# Shaping a nanobody against sarcosine oxidase subunit gamma

The target is sarcosine oxidase subunit gamma from Ruegeria.

Target sequence: MFDLQKTPACGNTLPARFGDCRATEAEARHITSLAPRNGQRQALSDALREDFGFGLPERGAVHAANGGFVCPFGHAHYLMVSDRSVEQLASFAHMTDQSSAWVTVELVGTSATEILARLAPVDLNPGAFPVNSILQTEVARIHAILIRFGLMEFRIMAPRSMAKSLAREVTRAARNVESRRNVHA

Starting nanobody, numbered sequentially along the chain: QVQLAESGGGLVQAGGSLRLSCAASGRTDGIYAMGWFRQAPGKERDFVAGIKGGEGRTYYADSVKGRFTITRDNYKNTLYLQMDSLKPEDTAVYYCKGLVFSDSTGDDYDVWGQGTLVTVSS

Co-folded model of the target and the binder:
Amino acid sequence: MFDLQKTPACGNTLPARFGDCRATEAEARHITSLAPRNGQRQALSDALREDFGFGLPERGAVHAANGGFVCPFGHAHYLMVSDRSVEQLASFAHMTDQSSAWVTVELVGTSATEILARLAPVDLNPGAFPVNSILQTEVARIHAILIRFGLMEFRIMAPRSMAKSLAREVTRAARNVESRRNVHA
Amino acid sequence: QVQLAESGGGLVQAGGSLRLSCAASGRTDGIYAMGWFRQAPGKERDFVAGIKGGEGRTYYADSVKGRFTITRDNYKNTLYLQMDSLKPEDTAVYYCKGLVFSDSTGDDYDVWGQGTLVTVSS
Repeated sequence: MFDLQKTPACGNTLPARFGDCRATEAEARHITSLAPRNGQRQALSDALREDFGFGLPERGAVHAANGGFVCPFGHAHYLMVSDRSVEQLASFAHMTDQSSAWVTVELVGTSATEILARLAPVDLNPGAFPVNSILQTEVARIHAILIRFGLMEFRIMAPRSMAKSLAREVTRAARNVESRRNVHA
Repeated sequence: QVQLAESGGGLVQAGGSLRLSCAASGRTDGIYAMGWFRQAPGKERDFVAGIKGGEGRTYYADSVKGRFTITRDNYKNTLYLQMDSLKPEDTAVYYCKGLVFSDSTGDDYDVWGQGTLVTVSS
């Protein structure tokens, strides 16, 4: 079924390429808040593992497989991102559709850490922020979920109302990094 | 830079299976996406299957869904294509492709393997 065509949250600012780095607005996905029902956390984790290939993560981690992922989100809550509906999880968790609440910017490439260092007050060394880790932090002064999926691969999830501001600031930071690298090259 | 080397092609009867491998070497930390393409005689090179991103998003051409499975071993930097229930129309040269991020001043680039021939007899 064709999805309803919506204006991208970031407008025409993304996708954008800056030398060895790319910033893109991630495709619209199912985003679901999961709160395990009383006594059902393990059963939820088992159902997730069976159906999607990943169980519930511990604090600070993201679990990902088969194109989807789940991360901690607040006390005893999780956000799940998937390509398909998660209705079968309803017996294990209270679920809230949040697909329209978030924008996700993918930031990938060799310069990604340098770009993020201009935008977020976090230690981006892999020892401090390993692959498959999550932080809730400010990115360009926007409260966001920052996920590292690879040494050069990040997701920035932010309130959808802030999408244009986020995209503009990421683009500006990326251009500044590109300009500095070109001068020194 | 990045080099890709395919293996596993050959001759197989219809209904049979093959597993293709694509070993990546060189600057493999710059690889964001990998995939399989195929080119039948007299045809253009067509997408078959791909894996993208750290969460391993997979994509399949409609013609191979349910029969082919793409997987990736990030430790060995090797991409696999399990091909089951093969049909004569699957006969083609199969190419591995990688999308690679530049490590300094260049643009991202595609890298291709040399191809491996798969022949499916009636």

Every structure and outcome here is a computed prediction, not a laboratory measurement.

## The CDR2 loop

Problem 1. True or false: G54Y/E55V/R57Q changes the starting design's predicted binding very little.

Solution. False; it deteriorates sharply. Originally, the binder's G54 backbone hydrogen-bonds to target E153, while its E55 and R57 form salt bridges with target R155 and E106. The variant has no reliable pose. Lost charge pairing or crowding by tyrosine could be responsible.

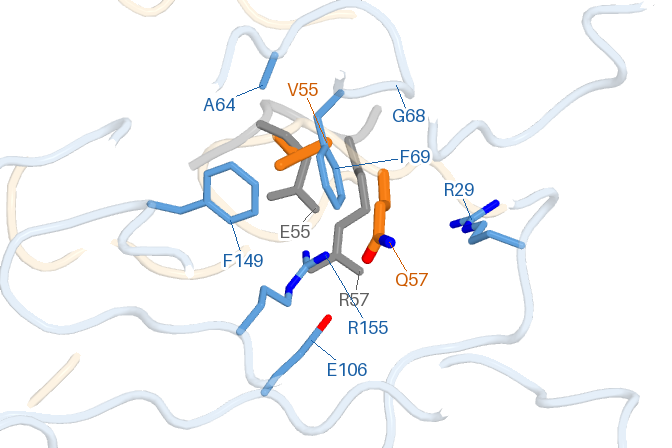
E55V/R57Q near target R29, E106 and R155, with old side chains gray, new ones orange and target residues blue. Here and below, any dashes link polar atoms that lie close in one sampled model; the description keeps to bonds found in a majority of the models.

Problem 2. What happens to binding when the binder carries E55D/R57Y?

Solution. It is predicted to stay level. D55 keeps the bridge to target R155 and adds one to R29. Y57 rests against R29, removing arginine's like-charge proximity there but also its bridge to target E106. Gains and losses may cancel.

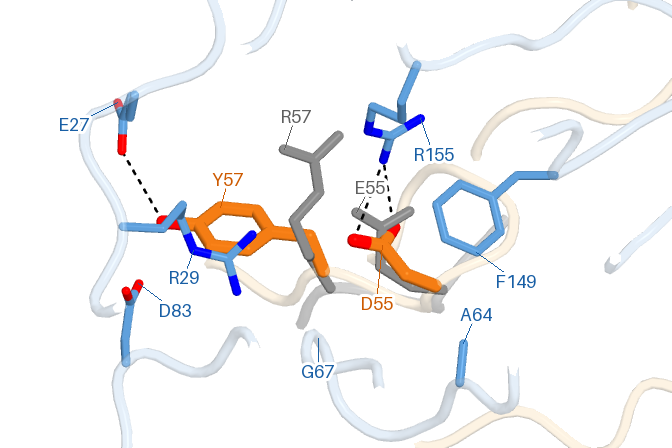
E55D/R57Y beside target R29, G67 and R155.

## CDR3 and its neighbors

Problem 3. Does binding go down after F101S?

Solution. Yes, the prediction is that it does. The binder's F101 lies against target V108 and G109, and with serine no dependable pose emerges. A small polar side chain probably cannot cover this nonpolar patch.

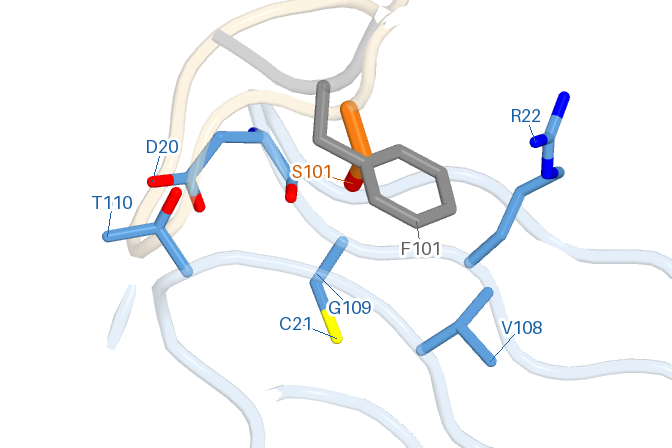
F101S, laid onto the earlier design's pose, near target V108, G109 and T110.

Problem 4. If the binder carried F101Y/S104D/D107S, would binding get stronger?

Solution. No, it is expected to stay about the same. Y101 still covers target V108 and reaches M152, suggesting that another bulky ring can serve. Neither D104 nor S107 holds a lasting target contact.

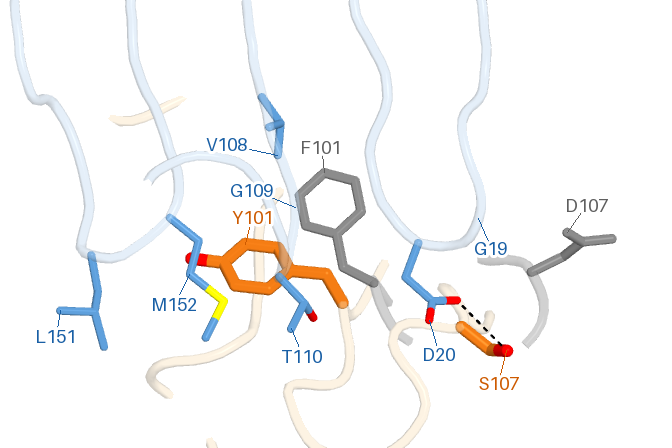
F101Y/D107S near target D20, V108 and M152.

Problem 5. True or false: G53P/S102R/D103E changes predicted binding very little.

Solution. False; it falls steeply. Beforehand, the binder's G53 only grazes target E153 and R155, S102 grazes target T110, and D103 has no stable contact. The variant cannot be placed reliably. Proline might distort CDR2, but this step cannot single out an edit.

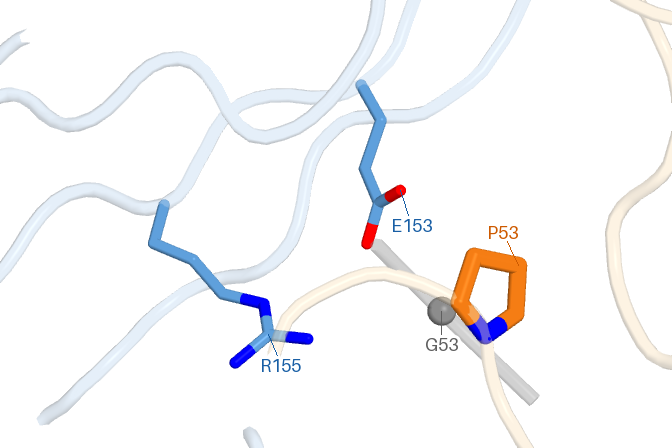
G53P beside target E153 and R155.

Problem 6. What happens to binding with L99E?

Solution. Predicted binding improves, and this becomes the running best. Leucine hardly reaches target R22, whereas glutamate forms a salt bridge with it. The binder's D108 gives up its own bridge to R22, and its Y32 now leans on that arginine. An acid plausibly suits this positive neighborhood better than leucine.

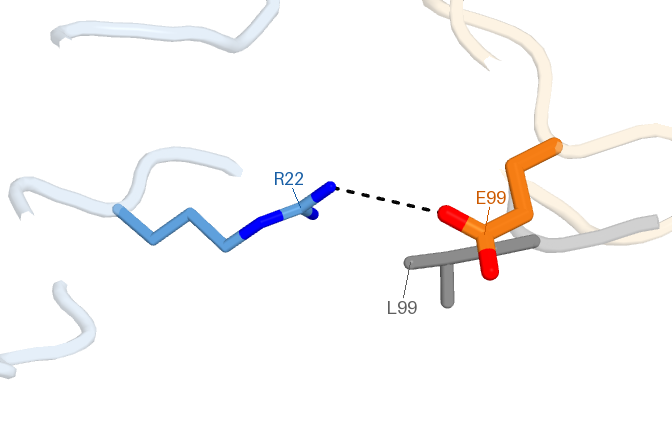
L99E beside target R22.

Problem 7. Does binding go down after G54V/D107H?

Solution. Yes, in the model it does. V54 keeps the backbone bond to target E153 and meets F149, while H107 gains a hydrogen bond to target D20. However, the binder's E55 loses contact with F149, and its G56 loses a backbone bond to target G67. Branched valine may crowd the loop, though histidine could also be responsible.

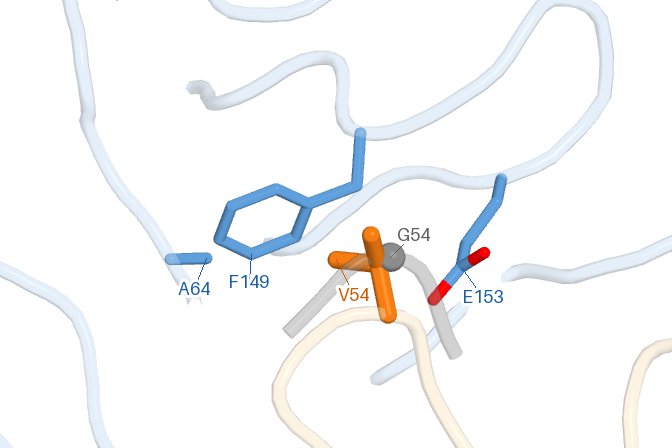
G54V near target A64, F149 and E153.

Problem 8. If the binder carried D108L, would binding get stronger?

Solution. No, it is predicted to weaken. The binder's D108 hydrogen-bonds to target T110, despite sitting near the like-charged D20. Leucine instead lies against target R22, which the binder's Y32 leaves. Nonpolar contact seems a poor substitute for an acid here.

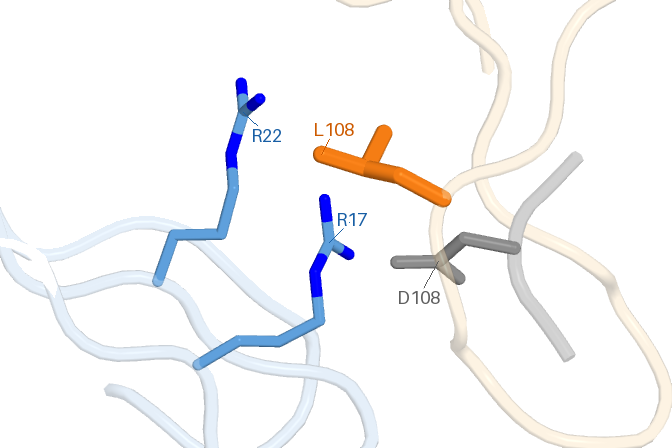
D108L near target R17 and R22, with the old binder laid onto the new pose.

Problem 9. True or false: Y59H/E99D changes predicted binding very little.

Solution. True, so the running best keeps Y59 and E99. H59 loses tyrosine's faint contact with target E27, and the shorter D99 loses the bridge to target R22. That bridge therefore may not fully explain step 6; simply having negative charge nearby might matter.

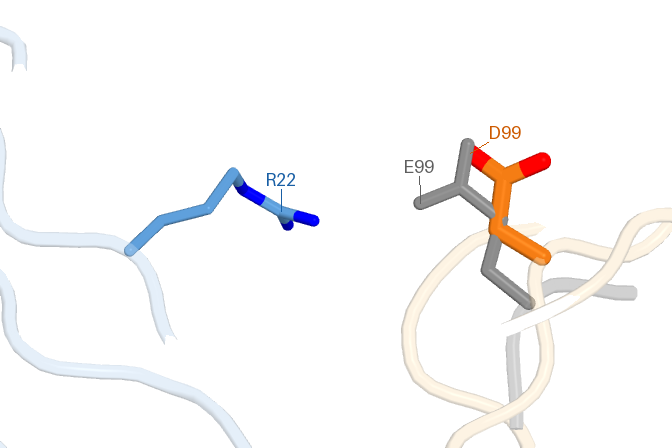
E99D near target R22.

## Across the three loops

Problem 10. What happens to binding with K52R/R57W?

Solution. Computed binding improves, and both edits join the running best. K52 had no lasting target contact, but R52 takes over the bridge to target E106 from R57. W57 spreads across target R29, G67, G68, V81, S82 and D83, while the binder's Y59 gains a hydrogen bond to R29. The pair appears to add broad packing while preserving charge pairing.

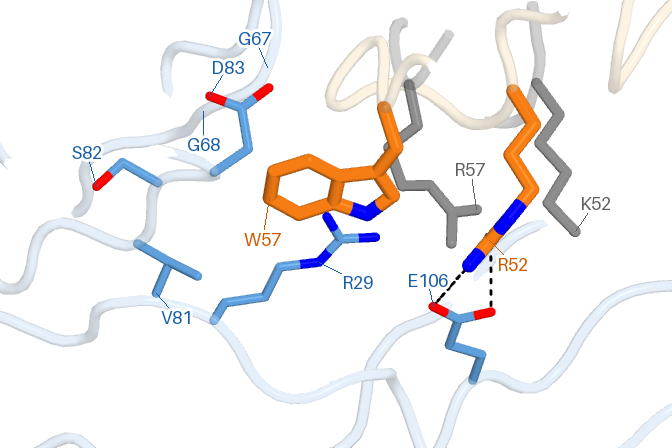
K52R/R57W among target R29, G67, G68, V81, S82, D83 and E106.

Problem 11. Does binding go down after Y32L?

Solution. No, it is predicted to hold level. Y32 by now only brushes target R22 and V108, whereas leucine settles against V108. The binder's E55 and G56 lose their backbone bonds to the target's G67–G68 segment, perhaps offsetting that packing.

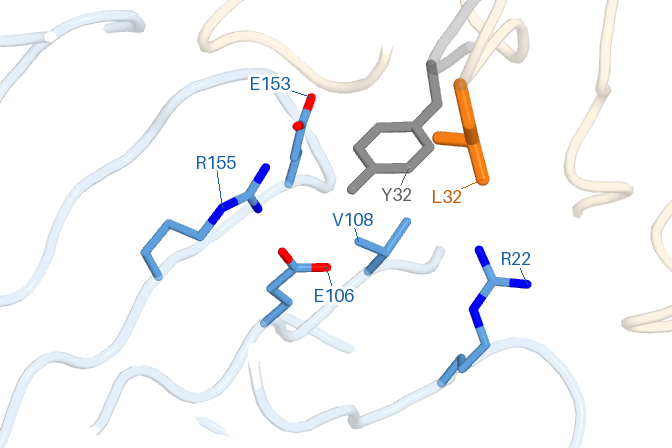
Y32L near target R22, V108 and E153.

Problem 12. If the binder carried S102T, would binding get stronger?

Solution. No, modelled binding stays about the same. Serine skims target T110 and M152; threonine forms a backbone hydrogen bond to T110. This conservative swap apparently adds too little to matter.

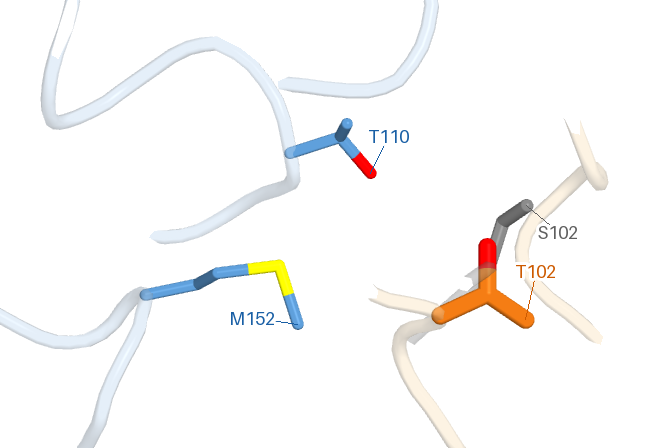
S102T beside target T110 and M152.

Problem 13. True or false: T58Y/D108L changes predicted binding very little.

Solution. False; it deteriorates. T58 scarcely meets target D83, while Y58 packs against and hydrogen-bonds to target N66. L108 gives up aspartate's contact with target D20 and only skims R22 and V108. Given step 8, D108L is the likelier cause.

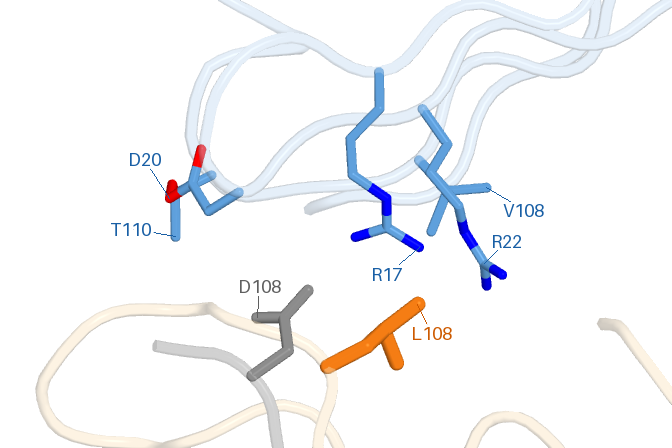
D108L near target D20, R22 and V108.

Problem 14. What happens to binding with Y32M/G54A/F101I?

Solution. Predicted binding improves, and all three edits enter the running best. M32 packs against target V108 and E153, replacing tyrosine's glancing contacts. A54 trades glycine's backbone bond to E153 for contact with target F149. I101 covers target V108, G109 and M152, as phenylalanine did. Closer nonpolar fit is a plausible reason, but no edit can take the credit alone.

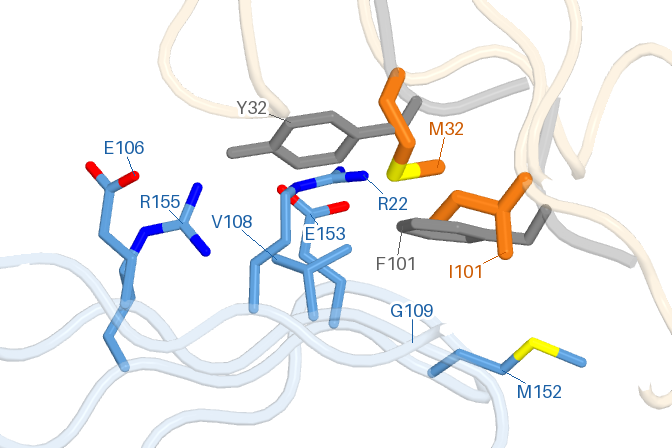
Y32M/F101I near target V108, G109, M152 and E153.

Problem 15. Does binding go down after R52S?

Solution. Yes, it is predicted to weaken, so R52 stays. Serine loses the bridge to target E106 and makes no lasting contact, and the binder's Y59 loses a hydrogen bond to target E27. This isolated edit suggests that arginine's bridge outweighs its repulsion from target R29.

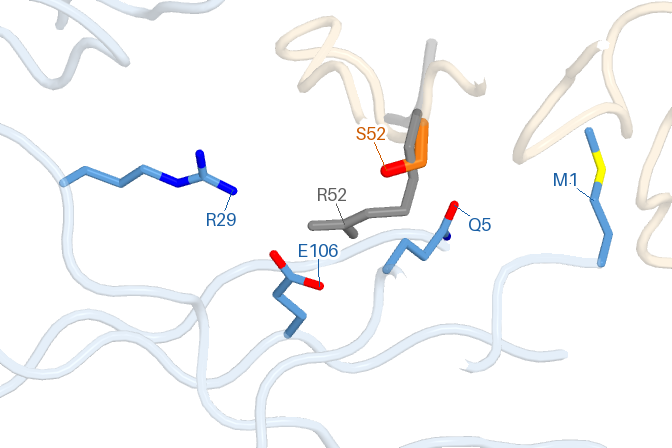
R52S near target R29 and E106.

## The whole interface

The best design comes from step 14 and carries Y32M/K52R/G54A/R57W/L99E/F101I. Its predicted binding is far better than the starting design's, and its interface is modelled with confidence.

Final sequence: QVQLAESGGGLVQAGGSLRLSCAASGRTDGIMAMGWFRQAPGKERDFVAGIRGAEGWTYYADSVKGRFTITRDNYKNTLYLQMDSLKPEDTAVYYCKGEVISDSTGDDYDVWGQGTLVTVSS

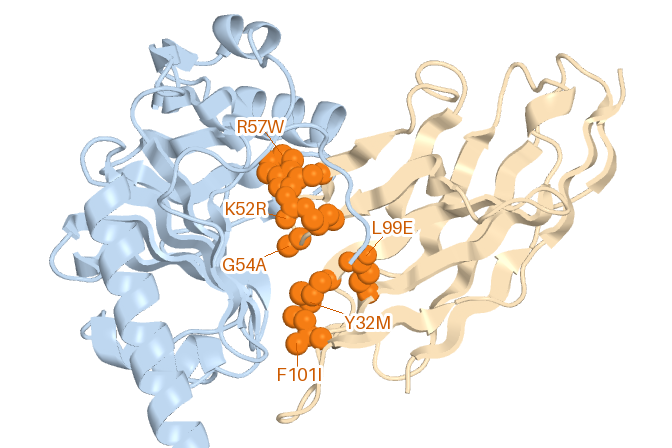
The final complex, with the target pale blue, the binder pale orange and side chains that differ from the start as orange spheres.

In CDR2, the predictions favor arginine at binder position 52 for target E106, an acid at 55 for target R155, and, alongside R52, tryptophan at 57 across target R29, G67, G68, S82 and D83. The binder's E55 and G56 backbones bond to the target's N66–G68 segment, and its Y59 hydrogen-bonds to target E27 and R29.

They also favor a sizable hydrophobic side chain at binder position 101 over target V108, G109 and M152, with methionine at 32 and alanine at 54 as part of the best combination. Acids suit binder positions 99 and 108, although in the final model it is D108 that bridges target R22.

The predictions argue against serine at binder position 52 or 101, and leucine at 108. Larger residues at 54 and proline at 53 also deserve caution, though they appear only alongside other edits.